Interviewer: A valine sits in a loop of this PKD domain containing protein from Fibrella, facing our nanobody. Here are the sequences, each numbered sequentially rather than by an antibody scheme.

Target: MKQLFALLLLLYSTTGCEPFNLERKNFADCKAPSATVATTVNRLQVNATLTNPNQEFRTIEWDFGDGRSLPQVGTKAAYLYDRPGTYTVRAKLTTVCSQTTTASRTVSVTE

Starting nanobody: QVQLVESGGGLVQPGRSLRLSCAASGYSLSEYGTAWYRQAPGKQRELVASITDFGYTNYADSVKGRFTISRDNGKNTVYLQMNSLKPEDTAVYYCNVGGPRYWGQGTQVTVSS

Computed backbone of the complex, before any changes:
Amino acid sequence: MKQLFALLLLLYSTTGCEPFNLERKNFADCKAPSATVATTVNRLQVNATLTNPNQEFRTIEWDFGDGRSLPQVGTKAAYLYDRPGTYTVRAKLTTVCSQTTTASRTVSVTE
Amino acid sequence: QVQLVESGGGLVQPGRSLRLSCAASGYSLSEYGTAWYRQAPGKQRELVASITDFGYTNYADSVKGRFTISRDNGKNTVYLQMNSLKPEDTAVYYCNVGGPRYWGQGTQVTVSS
Repeated sequence: MKQLFALLLLLYSTTGCEPFNLERKNFADCKAPSATVATTVNRLQVNATLTNPNQEFRTIEWDFGDGRSLPQVGTKAAYLYDRPGTYTVRAKLTTVCSQTTTASRTVSVTE
Repeated sequence: QVQLVESGGGLVQPGRSLRLSCAASGYSLSEYGTAWYRQAPGKQRELVASITDFGYTNYADSVKGRFTISRDNGKNTVYLQMNSLKPEDTAVYYCNVGGPRYWGQGTQVTVSS
């Protein structure tokens, strides 16, 4: 309730004025995102892992490069391809500062 | 081997709440991000809410402030608490973990008076 939050804010005003537990980031310290994609392949299945991330990303979205995948989230993802072939596995990384980059790895899968 | 079972859907009146569950077997939810998707008739599946293995949550604009995703690693289960339901929330809801091949049959949510 907004009025209850306003009363709590007045009680805390000696050190700050924020009524919420907002994640406070020093934007002068925003780092460009980086990480590596590691994969393991077992026939048509690929397991992908984000390795050496330079920070905890707000979003990690995976695309397995066959035009059929919906976004997956998190530092690990797995995908079972319909057909053998060579595909590019991509991880789109977004920081809490809304910076983005894409890390990728090419995989070859067989039946 | 990997199975996801969604449950908790139903027919409810506008303004009411439902809690959906996604129970996983064959792998550990603590090692993967999990997302809830929904598909209304005649529409493509859309992302509703997600939680990464770092614990960051993200929501579609249409559900922010009304829906909450959470997980219980001890039960290997992810939840979607849906409050203040509206008719436009009517859809089949699916959870997904780690890949598009790991879908359950979904659970129907119908919001109508």

Designer: That is target Val73, and the site spreads over its loop, another loop and neighbouring strands. Every structure and outcome here is computed, not measured.

Interviewer: The nanobody's Asp53, in CDR2, lies against target Gly74 and Thr75, hydrogen bonding to the threonine's side chain and backbone. Would D53E change predicted binding?

Designer: Yes, it strengthens it, and this mutant becomes the working design. Glutamate keeps those bonds, perhaps reaching them more comfortably. Nearby, binder Asn58 trades a bond to target Arg58 for contact with Thr59, and binder Phe54 leaves target Ile60.

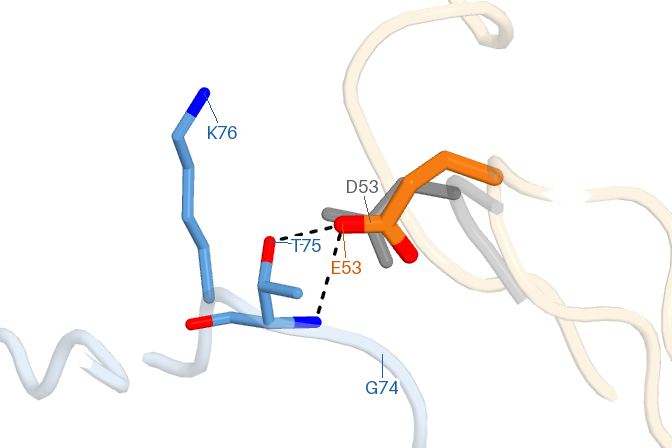
D53E near target Gly74, Thr75 and Lys76, with the old side chain gray, the new orange and the target blue. Here and below, any dashes link polar atoms that lie close in one sampled model; the text goes by what most predictions agree on, which may be fewer bonds.

Interviewer: Its neighbour Thr52 only grazes target Arg58. Does T52L outperform the working design?

Designer: Yes, by a large predicted margin, so we carry it forward. Leucine reaches target Thr59, Ile60 and Val73, probably covering a nonpolar patch that threonine leaves open.

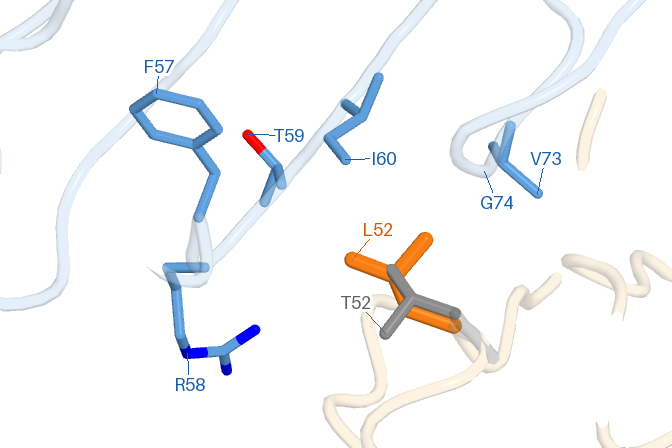
T52L among target Thr59, Ile60 and Val73.

Interviewer: Tyr56, also in CDR2, rests against target Phe57, Arg58 and Val96. With Y56R, is binding tightened or loosened?

Designer: Loosened, in the prediction, so tyrosine stays. Arginine forms a salt bridge with target Glu56 but loses Phe57, while binder Leu52 and Phe54 shed contacts. An exposed charge pair seems a poor exchange for aromatic packing.

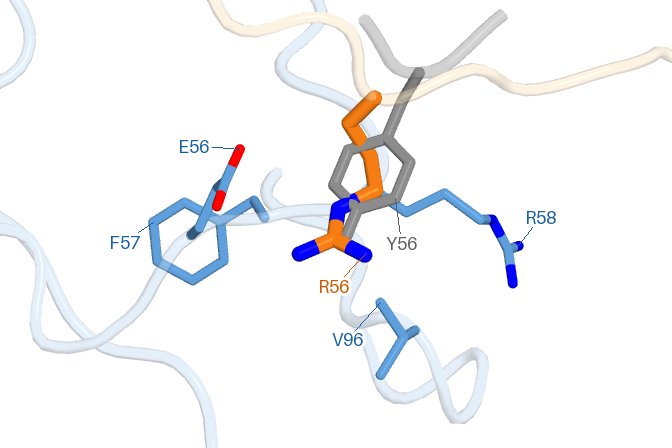
Y56R beside target Glu56, Phe57, Arg58 and Val96.

Interviewer: CDR2's Phe54 touches target Glu56 and Thr75. Would F54Y bind any differently?

Designer: Essentially no differently, as modelled, and we keep phenylalanine. Tyrosine gains a hydrogen bond to the backbone of target Phe57 but leaves Thr75, which may even things out.

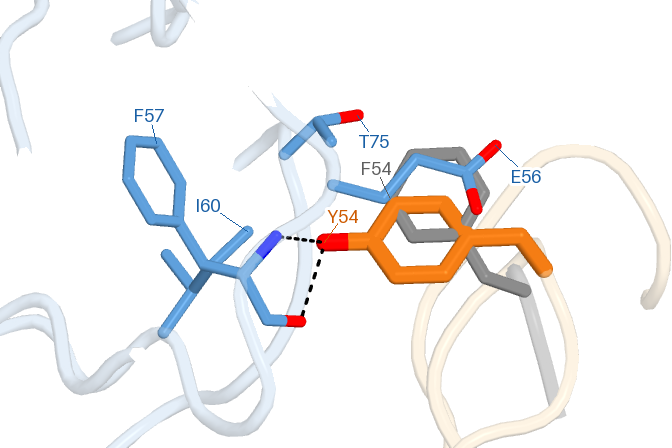
F54Y near target Glu56, Phe57 and Thr75.

Interviewer: In CDR1, Gly33 brushes target Val73 and Gly74. Does the G33T mutant do better?

Designer: No, it is predicted to do far worse, and glycine stays. No reliable bound arrangement emerges. A branched side chain may crowd the target loop or strain the binder's backbone.

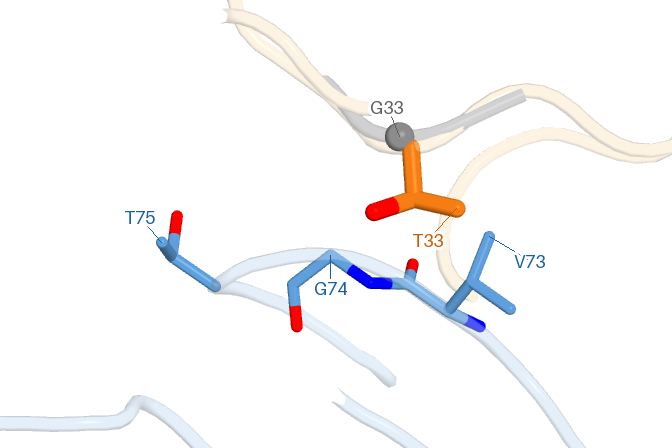
G33T laid onto the earlier design's pose, by target Val73, Gly74 and Thr75.

Interviewer: Gly99, in CDR3, skims target Gln72 and Ala78. Does G99V tighten or loosen the hold?

Designer: Seemingly neither, computationally, so it isn't adopted. Valine only skims the same residues, apparently burying little extra surface.

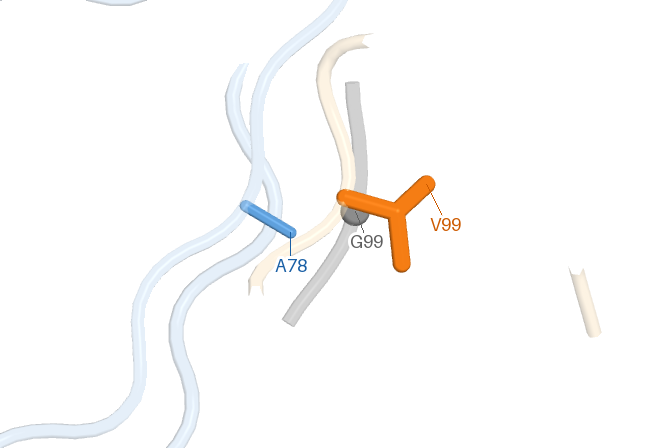
G99V beside target Ala78.

Interviewer: Next door, Pro100 has only glancing contact with target Ala78. Would P100Y make a difference?

Designer: Yes, predicted binding is stronger, and it joins the working design. The backbone at 100 now hydrogen bonds to target Gln72, binder Gly99 pairs with the backbone of target Lys76, and binder Arg101 meets target Ala78. Removing proline frees an amide and relaxes the loop, which may matter more than the tyrosine ring.

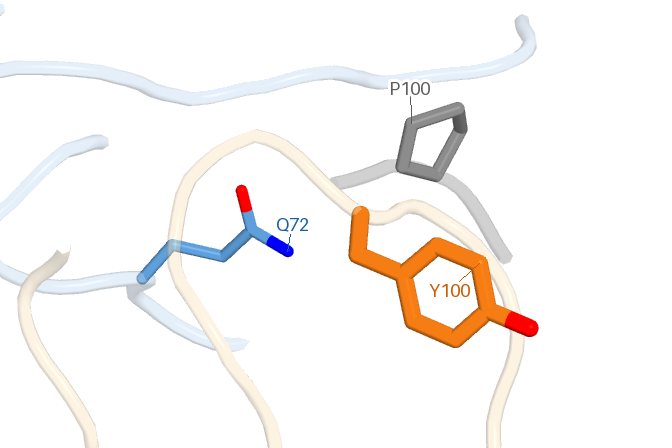
P100Y near target Gln72, with the old binder laid onto the new pose.

Interviewer: The binder's Asn58, in CDR2, now sits only loosely by target Arg58 and Thr59. Does N58S outperform it?

Designer: No, they are expected to perform alike, and asparagine remains. Serine just grazes target Thr59, suggesting this side chain carries little load.

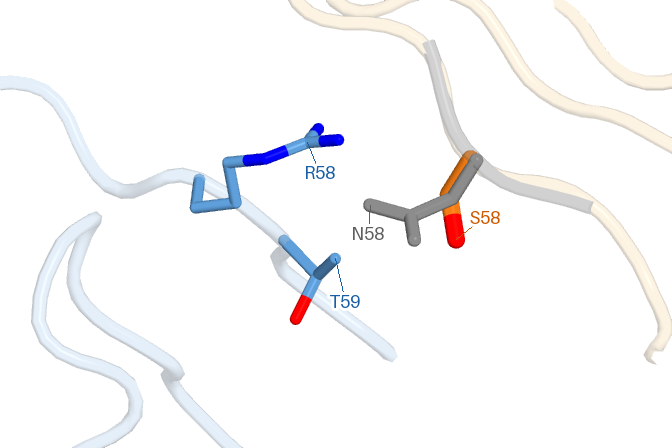
N58S by target Arg58 and Thr59.

Interviewer: The binder's Tyr56 currently covers target Glu56, Phe57, Arg58 and Val96. Is binding tighter or looser with Y56F?

Designer: Neither, going by the prediction, so we retain tyrosine. Phenylalanine covers the same residues. Taken with the arginine mutant, that suggests the ring matters and the hydroxyl is dispensable.

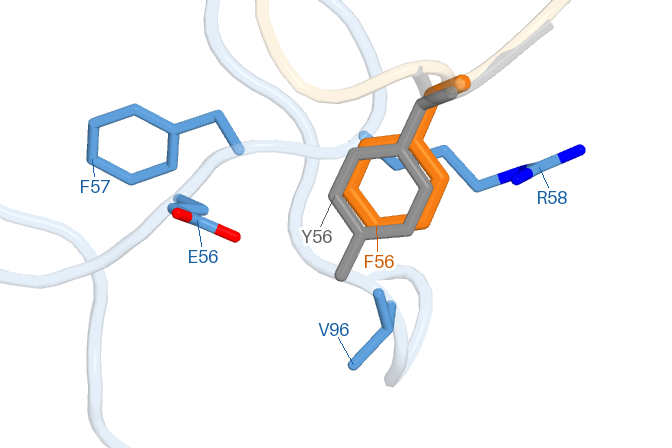
Y56F against target Glu56, Phe57, Arg58 and Val96.

Interviewer: Our Glu53 lies along target Gly74 and hydrogen bonds to Thr75. Would E53L alter binding?

Designer: Yes, it is predicted to be much weaker, so glutamate stays. The complex can't be placed with confidence. Leucine cannot accept the hydrogen bonds that both aspartate and glutamate make, which probably explains it.

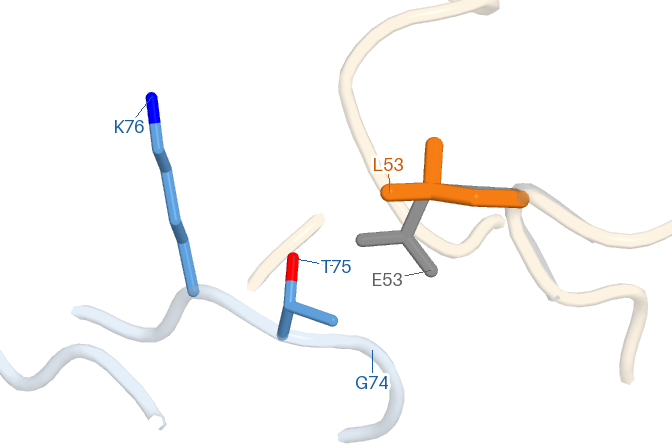
E53L near target Gly74, Thr75 and Lys76.

Interviewer: Arg101, in CDR3, hydrogen bonds to target Gln45 and leans on Ala78 and Leu80. Does R101K beat it?

Designer: No, the predictions are level, and we keep arginine. Lysine preserves the bond and exchanges target Leu80 for Tyr79, while binder Leu47 picks up target Pro71. Either long, basic side chain appears to serve.

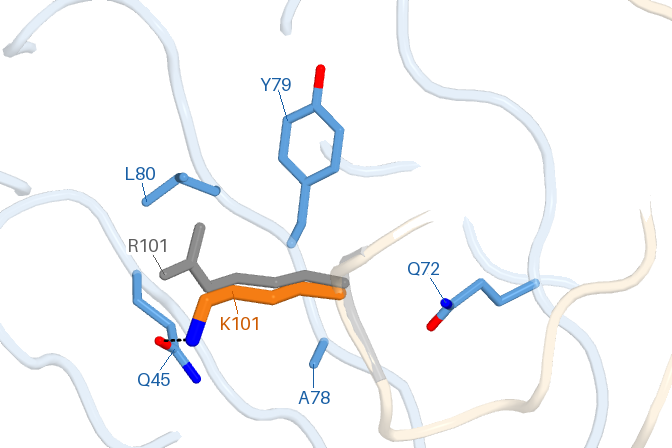
R101K among target Gln45, Ala78, Tyr79 and Leu80.

Interviewer: Ser50, in CDR2, sits against target Val73. Does S50R tighten or loosen binding?

Designer: It loosens it greatly in the model, so we discard it. No convincing complex forms, plausibly because a long, charged side chain has no room beside the valine.

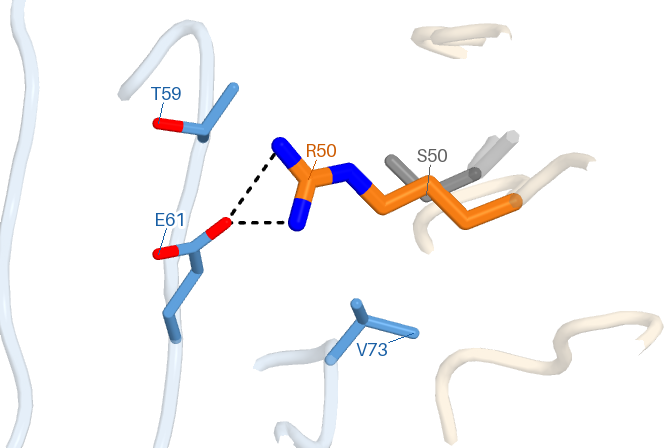
S50R near target Thr59, Glu61 and Val73.

Interviewer: Our Leu52 now contacts target Thr59 and Val73. Would L52F bind differently?

Designer: Yes, far more weakly, by prediction, and leucine stays. Phenylalanine touches those residues plus target Ile60 and Gly74, so the contacts don't explain the loss. Possibly threonine underfills this space and a rigid ring overfills it.

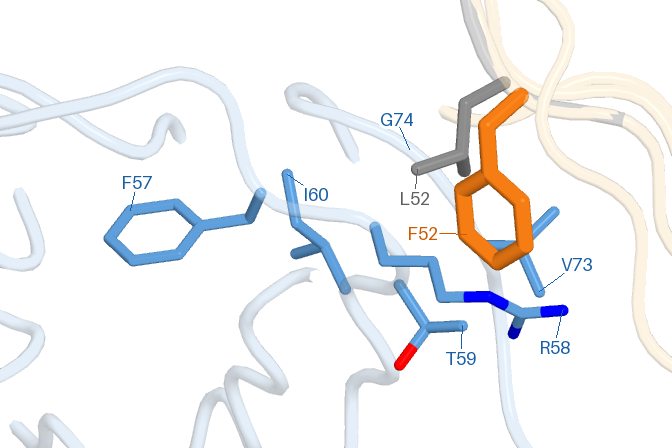
L52F among target Thr59, Ile60, Val73 and Gly74.

Interviewer: Take the binder's Ser50 again, against target Val73. Does S50G come out ahead?

Designer: No, computed binding is about the same, and serine is retained. Glycine hardly reaches the valine. Given the arginine result, being small seems more important here than making contact.

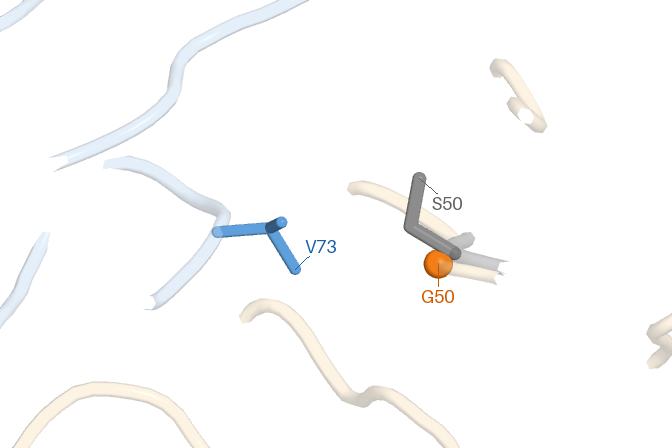
S50G beside target Val73.

Interviewer: And the binder's Phe54, touching target Glu56 and Thr75: is binding tightened or loosened by F54D?

Designer: Sharply loosened, the prediction says, with no dependable docked structure, so the ring stays. Aspartate removes the surface that phenylalanine and tyrosine both offer, and probably repels target Glu56.

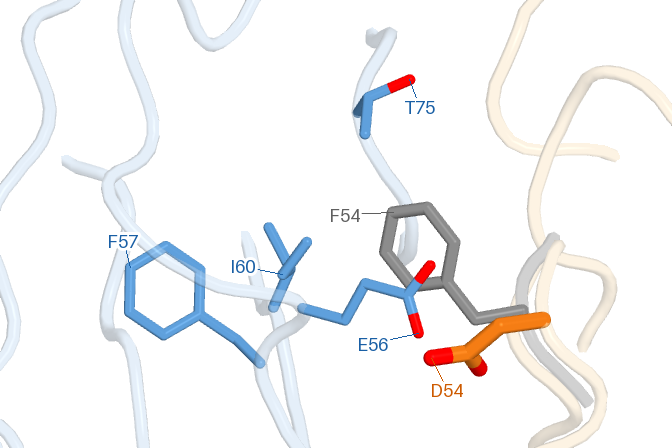
F54D laid onto the earlier design's pose, near target Glu56, Phe57 and Thr75.

Interviewer: Tyr32, in CDR1, rests on target Lys76. Would Y32N change anything?

Designer: Essentially nothing in predicted binding, so we keep tyrosine. Asparagine scarcely meets the lysine, implying that this contact contributes little.

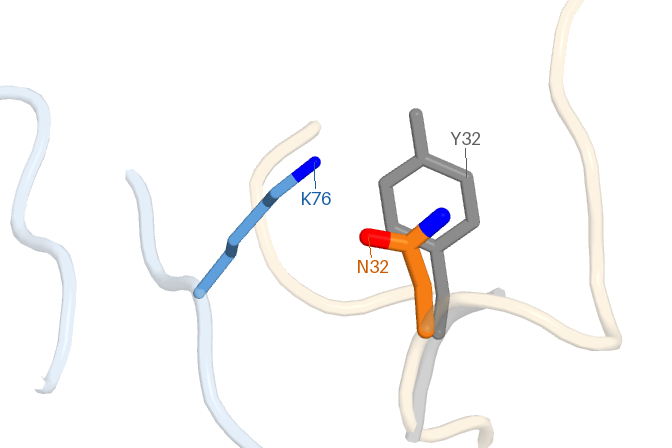
Y32N beside target Lys76.

Interviewer: The backbone of our Gly99 now hydrogen bonds to target Gln72 and the Lys76 backbone. Does G99D outperform the working design?

Designer: No, they are predicted to perform alike, and glycine stays. Aspartate gives up those bonds and settles against target Ala78. Meanwhile binder Gly98 pairs with that alanine's backbone and binder Tyr100 engages target Leu70, though binder Leu52 and Arg101 lose contacts. CDR3 seems able to rearrange and compensate.

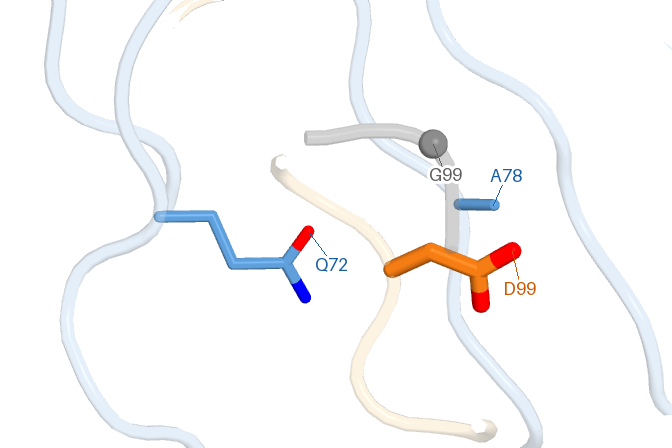
G99D near target Gln72 and Ala78, with the old binder laid onto the new pose.

Interviewer: Which design comes out best overall?

Designer: The one carrying T52L/D53E/P100Y, predicted to bind far better than the start, with a confidently modelled interface.

Its sequence is: QVQLVESGGGLVQPGRSLRLSCAASGYSLSEYGTAWYRQAPGKQRELVASILEFGYTNYADSVKGRFTISRDNGKNTVYLQMNSLKPEDTAVYYCNVGGYRYWGQGTQVTVSS

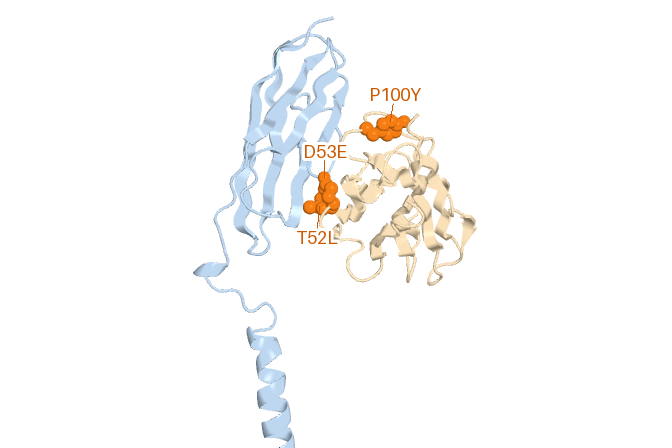
The whole final complex, target pale blue and nanobody pale orange, with side chains that differ from the start as orange spheres.

Interviewer: So what does this target want from a binder?

Designer: The predictions favor a closely fitted CDR2: leucine at 52 against target Thr59 and Val73, a hydrogen bond acceptor at 53 for target Thr75, preferably glutamate, and aromatic rings at 54 and 56 beside the target's Glu56 loop. Binder positions 33 and 50 are best kept small, apparently leaving room for target Val73.

In CDR3, they favor a backbone free to bond with target Gln72, with tyrosine rather than proline at 100, and either arginine or lysine at 101. Framework residues Tyr37, Arg45 and Trp103 cover target Leu70, though no mutant tests them. Binder positions 32, 58 and 99 tolerate the replacements tried.

They argue against added bulk at 33 or 50, a ring at 52, a nonpolar side chain at 53, and trading the rings at 54 or 56 for charges, even when that buys a salt bridge.